A tryptophan sits amid the helices of this binding site, with acidic side chains and a hydrophobic patch nearby. It belongs to the target, a tetratricopeptide repeat protein from Pseudomonadota, and the binder is a 124-residue nanobody. All structures and outcomes here are computed, not measured. Numbering runs sequentially along each chain, not by an antibody scheme.

Target: MDTLTHEQIKEFCQVGDGLLESGDYKAAIGQYNLAWELIPEPKNNWEAATWELTAIGDACFLGGFFISAKESLEYAMTCPDAIGNPFLHLRLGQALYERGETDRAADVLM

Starting nanobody: QVQLQESGGGLVQAGESLRLSCAASGGTFSTYAMGWFRQAPGKEREFVASISWSGRTTYAMDFVKGRFTISRDNSKNTLYLQMNSLKPEDTAVYYCAATNFGGSPKRASIYQYWGQGTQVTVSS

Here is the predicted structure of the unmutated complex.
């Protein structure tokens, strides 16, 4: 990833973080999606992808967008160092539960 | 596997300053969000400040605003907490923490790596 692209990703994340803190989850998701679009293919090879997808997933969950939360967090599981984070498993399980996928929620939480 | 080691704690007089450091090793520091938490005797661990990998800072509003500054130096894999105008109420063990989860930084539960803490004691 070149330096200019990396700095652009950081700038979108900074704006997204501020919006998330203020509770404007939809706007935060928008900024995180802009950062996500800049990650080079294959996106799931980059450590930045783990952070972006969990940020999107958490903002989606807090904003009540449970389909998007589930999808983002599931994809995050394929990204670097993601499987080892217990909170990722907790949040994914919560999103699955909100969608009525209780067997899958139980499996992820175990 | 990230390991975190705090330093810079000690005994100081009210009104003085301290700078805490947290050295990180064993992982990619630049892609982690970092935070400081503290625990006073007989109290629950509480959030102090955080800095995201993108550089956005968040502070606990009521007791640290304007007195504490969090910063990071990715070239040295080091997190800092500059604490100015210290008060006896700031007496606590201060903990460094790290996460690769992009959630709310105030929640201790998102942080998967923790240091062992450094004692800060502020006398009147």
């Amino acid at each position: 990833m070149d330096t200019l692209t990396h700095e652009q990703i950081k700038e979108f994340c900074q704006v997204g973080d501020g919006l998330l803190e203020s509770g404007d989850y939809k706007a935060a998701i928008g900024q995180y999606n802009l950062a996500w679009e800049l990650i080079p293919e294959p996106k799931n090879n980059w450590e930045a992808a783990t952070w972006e997808l969990t940020a999107i997933g958490d903002a989606c969950f807090l904003g009540g967008f449970f389909i998007s939360a589930k999808e983002s967090l599931e994809y995050a599981m394929t990204c670097p160092d993601a499987i080892g984070n217990p909170f990722l498993h907790l949040r994914l399980g919560q999103a699955l539960y909100e969608r009525g996928e209780t067997d899958r929620a139980a499996d992820v939480l175990m | 596997q990230v390991q975190l080691q705090e330093s810079g704690g000690g005994l100081v007089q009210a009104g003085e300053s301290l700078r805490l450091s947290c050295a990180a090793s064993g992982g990619t520091f630049s892609t982690y969000a970092m935070g400081w938490f503290r625990q006073a005797p007989g109290k629950e661990r509480e959030f102090v400040a955080s800095i995201s990998w993108s550089g956005r800072t968040t502070y606990a509003m009521d007791f640290v605003k304007g007195r504490f500054t969090i910063s990071r130096d990715n070239s040295k894999n080091t997190l800092y907490l500059q604490m100015n105008s210290l008060k006896p109420e700031d007496t606590a063990v201060y903990y460094c923490a790290a996460t690769n989860f992009g959630g709310s930084p105030k929640r201790a539960s998102i942080y998967q790596y923790w240091g062992q803490g450094t004692q800060v004691t502020v006398s009147s």

Q: I need a binder at least as good as the starting design. Does the T31S, F101G candidate clear that bar?

A: No, it is predicted to fall far short, with no reliable pose. In the starting nanobody, CDR1's Thr31 hydrogen-bonds to target Glu47, and CDR3's Phe101 rests against target Thr54, Asp58, Phe87, Leu88 and Arg91. Losing that ring probably empties a hydrophobic patch, though the two replacements are not separated.

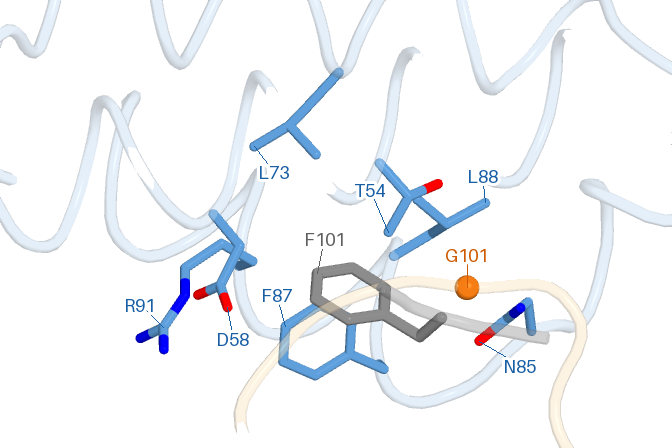
F101G near target Thr54, Phe87 and Leu88, with the old side chain gray, the new residue orange and the target blue. The close-ups each come from a single predicted structure, whose polar contacts are dashed; the discussion ignores those that don't recur across predictions.

Q: Is the T31N, G103K candidate expected to bind the target worse?

A: Yes, far worse, and its placement is uncertain. Asparagine may disturb binder Thr31's bond to target Glu47, while lysine may not fit where CDR3's Gly103 grazes target Leu20 and Asp58.

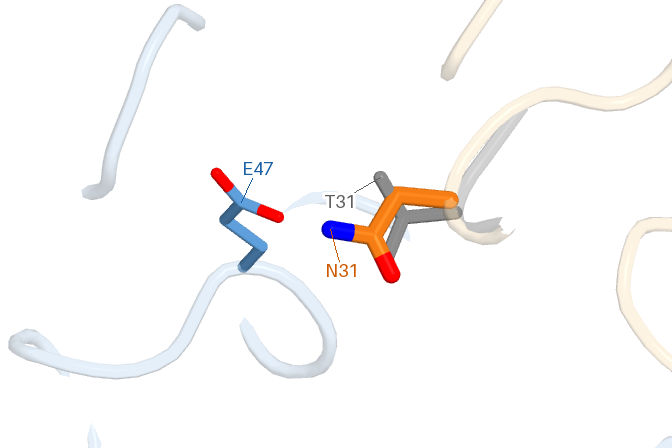
T31N, overlaid on the earlier pose, beside target Glu47.

Q: True or false: Y32G with G102L weakens predicted binding.

A: True, greatly, and no convincing complex forms. CDR1's Tyr32 only brushes target Asp81, but CDR3's Gly102 hydrogen-bonds through its backbone to target Thr54. Leucine could obstruct so close an approach.

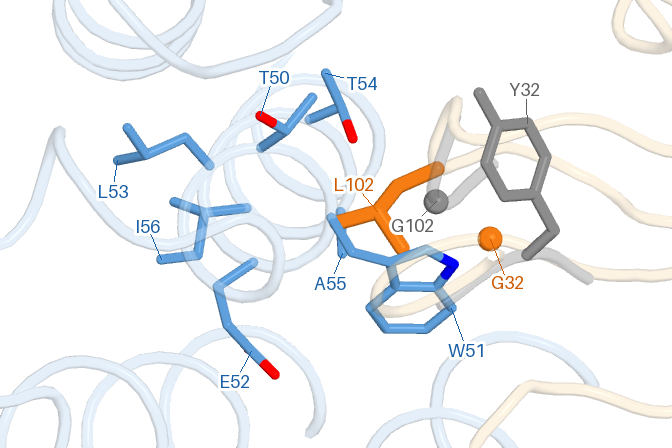
G102L and Y32G on the earlier pose, with target Trp51, Thr54 and Ala55.

Q: Is the G55Q, S104G candidate predicted to be the better binder?

A: No, much worse, without a settled pose. CDR2's Gly55 and CDR3's Ser104 merely skim target Gln14 and Asp58, respectively, so contacts do not explain the loss.

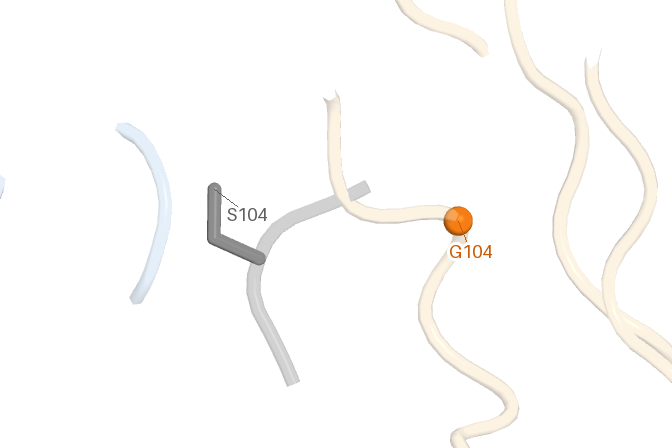
S104G on the earlier pose, with no target residue near enough to draw.

Q: Should the I110L, Q112L candidate be expected to bind less or more avidly than the running best?

A: Far less avidly in the model, which cannot place it confidently. In CDR3, Ile110 leans on target Phe87 and Gln112 hydrogen-bonds to target Asn85. Leucine branches differently from the first and lacks the amide of the second, and either could matter.

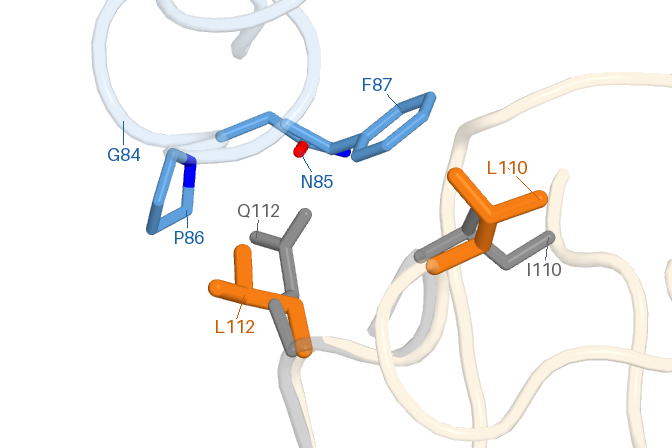
Q112L and I110L on the earlier pose, near target Asn85 and Phe87.

Q: Does G102S reduce the binder's predicted affinity?

A: Yes, it seems to drop sharply, leaving no dependable pose. Even a small side chain is costly here. Binder Gly102 may need its minimal size or unusual backbone freedom to bond with target Thr54.

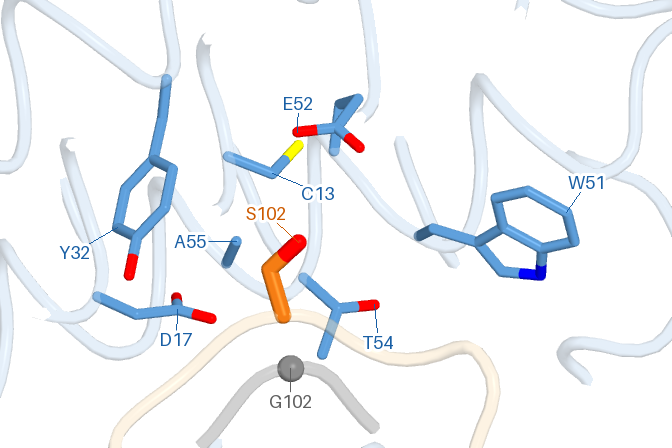
G102S among target Trp51, Thr54 and Ala55.

Q: I need to at least match the running best. Does T58R with F101L manage that?

A: No, it is predicted to fall well short, with its position unresolved. CDR2's Thr58 hardly reaches target Glu21, whereas binder Phe101 packs extensively. Leucine may fill the ring's space poorly, but the arginine could also be responsible.

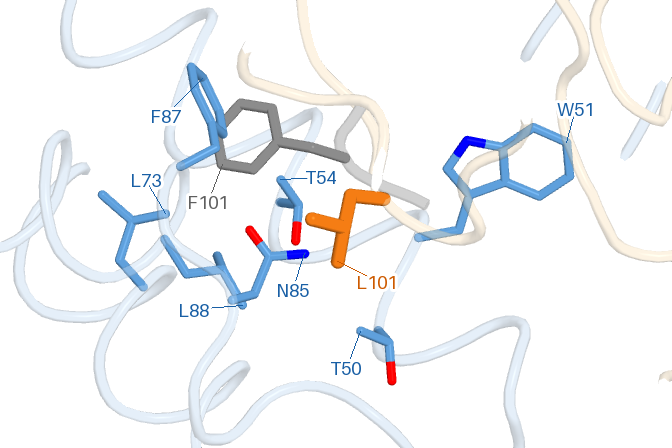
F101L near target Thr54, Phe87 and Leu88.

Q: Is the W53R, G102P candidate going to bind worse in the model?

A: Yes, far worse, with no trustworthy pose. CDR2's Trp53 lies against target Ile9, Lys10, Cys13 and Trp51, an unpromising surface for a positive charge. Proline also replaces binder Gly102, where serine alone is damaging, so the arginine's share is unknown.

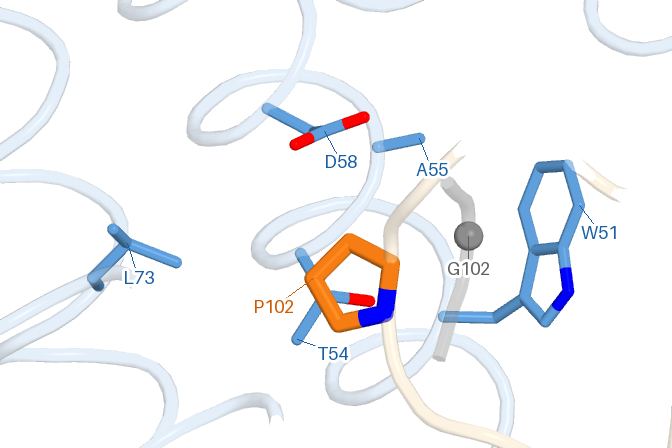
G102P on the earlier pose, near target Trp51, Thr54 and Asp58.

Q: True or false: N100Q with S109F makes a weaker predicted binder.

A: True, much weaker, and it docks unreliably. In CDR3, Asn100 hydrogen-bonds to target Asn85 and the backbone of target Asp81, while Ser109 grazes target Phe87. A longer amide may overshoot those partners, or the new ring may crowd the loop.

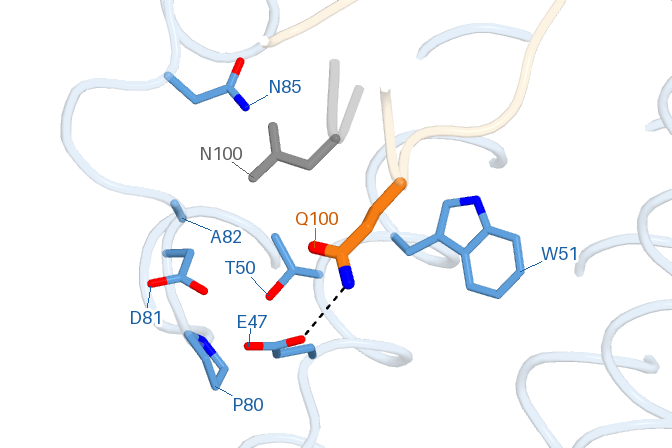
N100Q near target Pro80, Asp81 and Asn85.

Q: Is the R56G candidate predicted to be the better binder here?

A: No, far worse, with no clear pose. CDR2's Arg56 lies along target Asp17 and Gly18 and forms a salt bridge with target Glu21. Glycine gives up the side chain behind these contacts and may loosen the loop.

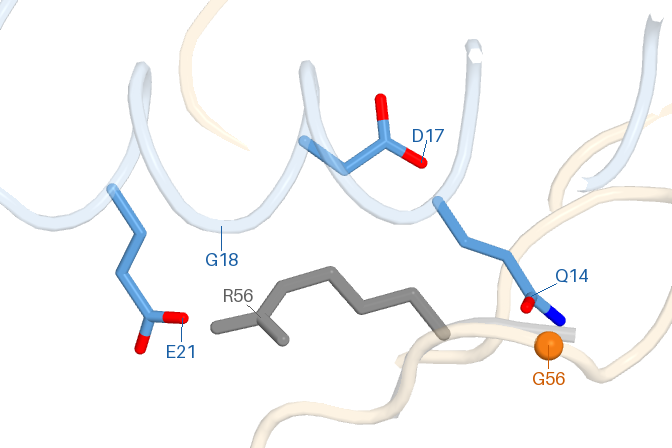
R56G on the earlier pose, beside target Asp17, Gly18 and Glu21.

Q: May I ask whether the R56H candidate is modelled to bind less or more avidly than the running best?

A: Far more avidly, by prediction, and it becomes the running best. Binder His56 keeps the packing against target Asp17 and Gly18, exchanging the Glu21 salt bridge for a hydrogen bond. Elsewhere, binder Thr58 settles against Glu21, Thr99 hydrogen-bonds to target Asn85, and the Ser104 backbone bonds to target Asp58, although Ser54 leaves target Lys10. A compact polar ring may seat the whole nanobody better than arginine while keeping contacts that glycine cannot.

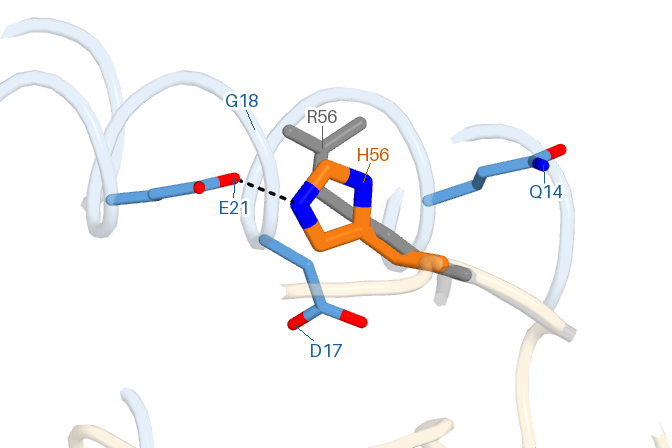
R56H beside target Asp17, Gly18 and Glu21.

Q: Does H56R with T57S reduce computed affinity?

A: Yes, steeply, and the pose becomes doubtful. Undoing binder His56, with its bond to target Glu21, probably explains much of this. However, the starting design holds a pose with Arg56, so CDR2's Thr57 may matter despite scarcely touching Glu21.

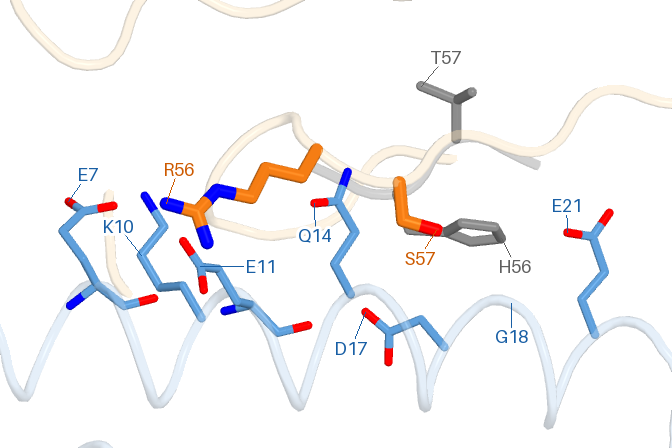
H56R and T57S on the earlier pose, near target Gln14, Asp17 and Glu21.

Q: The bar is the running best. Does the G103Q, R107N candidate clear it?

A: No, it is predicted to miss widely, with no credible pose. Replacing CDR3's Arg107 should ease repulsion from target Arg91, but any benefit is outweighed. Glutamine, like lysine, may be too bulky at binder position 103, though neither is tried alone.

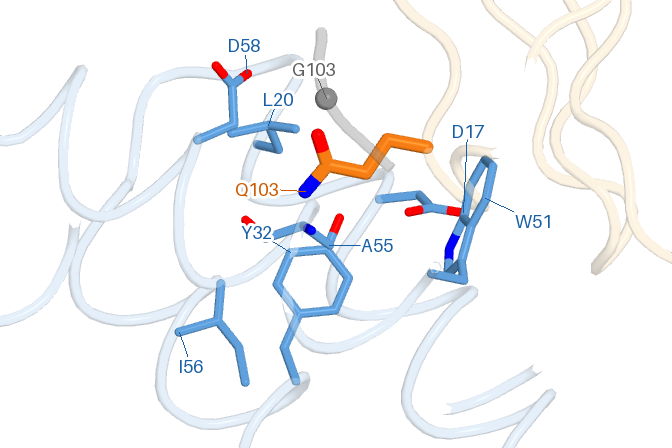
G103Q on the earlier pose, near target Leu20, Ala55 and Asp58.

Q: Is the T31Y, A108E candidate expected to bind worse?

A: No, better, and both replacements carry forward. Binder Thr31 by now only brushes target Glu47 and Trp51. Tyr31 hydrogen-bonds to target His6 and packs against His6, Glu47 and Ala48. The binder's Ile110 backbone also gains a bond to target Asn85, while its His56 loses packing with target Gly18. CDR3 position 108 has no steady target contact before or after, so tyrosine's reach is the likelier, unproven, explanation.

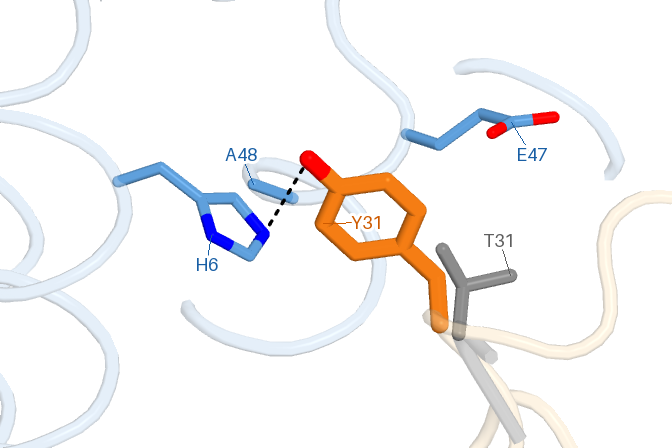
T31Y with target His6, Glu47 and Ala48.

Q: True or false: Y32E with G55R weakens modelled binding.

A: True, severely, and no firm pose emerges. Binder Tyr32 and Gly55 have only glancing contacts with target Asp81 and Gln14, respectively, which explain little. Glutamate might repel Asp81, or CDR2 might need its glycine to turn.

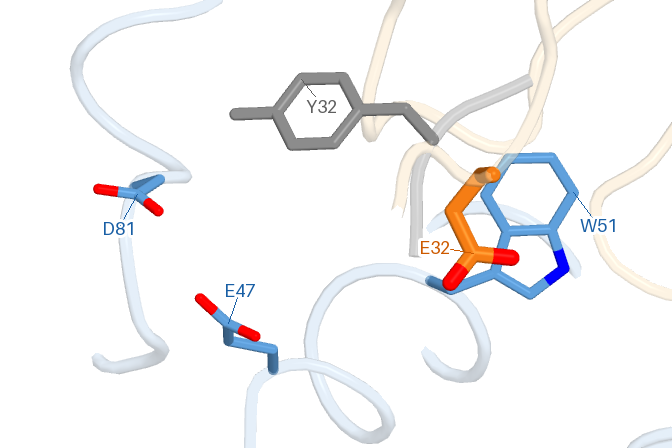
Binder Y32E on the earlier pose, near target Glu47, Trp51 and Asp81.

Q: Is the S104L candidate predicted to be the better binder?

A: No, it is predicted comparable and is not kept. Binder Leu104 retains the backbone bond to target Asp58 but trades serine's hydrogen bonds with target Asp58 and Arg91 for packing against target Leu20 and Leu62. Binder Thr58 also gains a bond to target Glu21. Gains and losses appear to cancel.

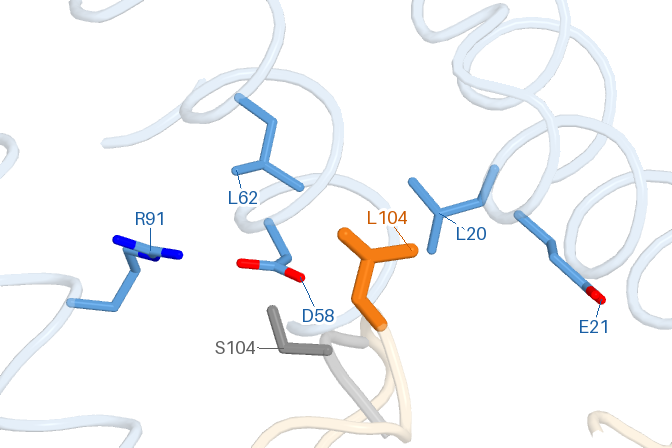
S104L among target Leu20, Asp58, Leu62 and Arg91.

Q: Is the S52K, P105V candidate expected to bind less or more avidly than the running best?

A: More avidly, in the model, and both replacements are kept. CDR2's Ser52 hydrogen-bonds to target Asp17 and touches target Trp51. Lys52 packs against both and forms a salt bridge with Asp17, plausibly suiting an acid beside an aromatic ring. Binder Thr58 gains a bond to target Glu21, while binder Thr28, Phe101 and Arg107 lose packing with target Glu47, Arg91 and Phe87, respectively. Neither residue at CDR3 position 105 steadily contacts the target, but valine could contribute through loop shape.

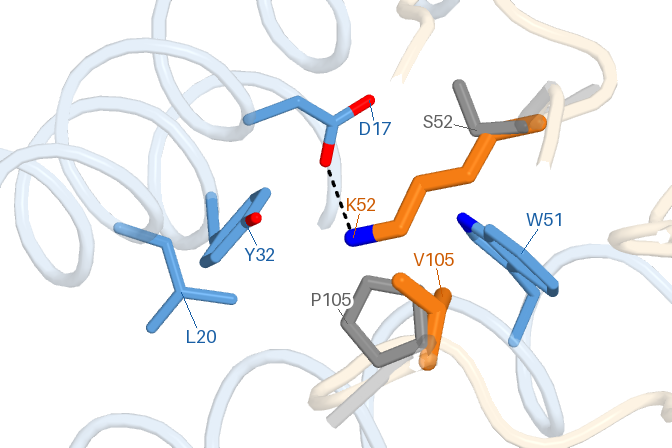
S52K and P105V with target Asp17, Leu20 and Trp51.

The overall best design carries T31Y, S52K, R56H, P105V and A108E. It is predicted to bind far better than the start, with a confidently modelled interface.

Final nanobody: QVQLQESGGGLVQAGESLRLSCAASGGTFSYYAMGWFRQAPGKEREFVASIKWSGHTTYAMDFVKGRFTISRDNSKNTLYLQMNSLKPEDTAVYYCAATNFGGSVKRESIYQYWGQGTQVTVSS

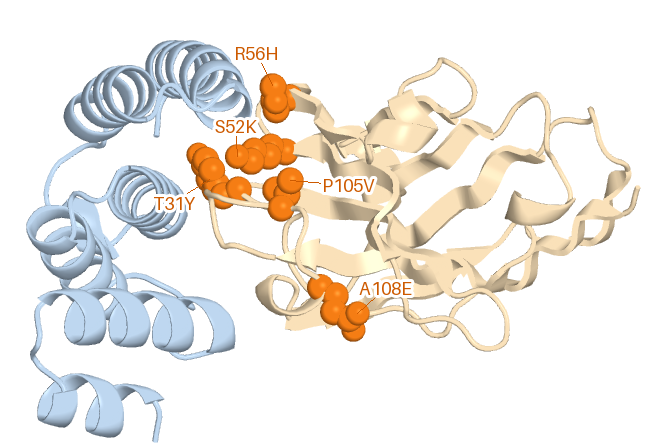
The final complex, with the target pale blue, the binder pale orange and side chains that differ from the start as orange spheres.

The predictions favor a binder that meets the target's acidic Asp17 and Glu21 with histidine at 56, the only gain isolated, and probably lysine at 52. Aromatic binder residues cover much of the remaining site: Tyr31 by target His6, Trp53 by target Ile9 and Trp51, and Phe101 by target Phe87 and Leu88. Polar Thr99, Asn100 and Gln112 in CDR3 hydrogen-bond to target Asn85, while binder position 104 accepts serine or leucine with its backbone bond intact.

The clearest things to avoid are a side chain at binder position 102 and glycine at 56. Paired replacements also argue, less conclusively, against shrinking the binder's Phe101, replacing its Tyr32, or enlarging its Gly55 or Gly103.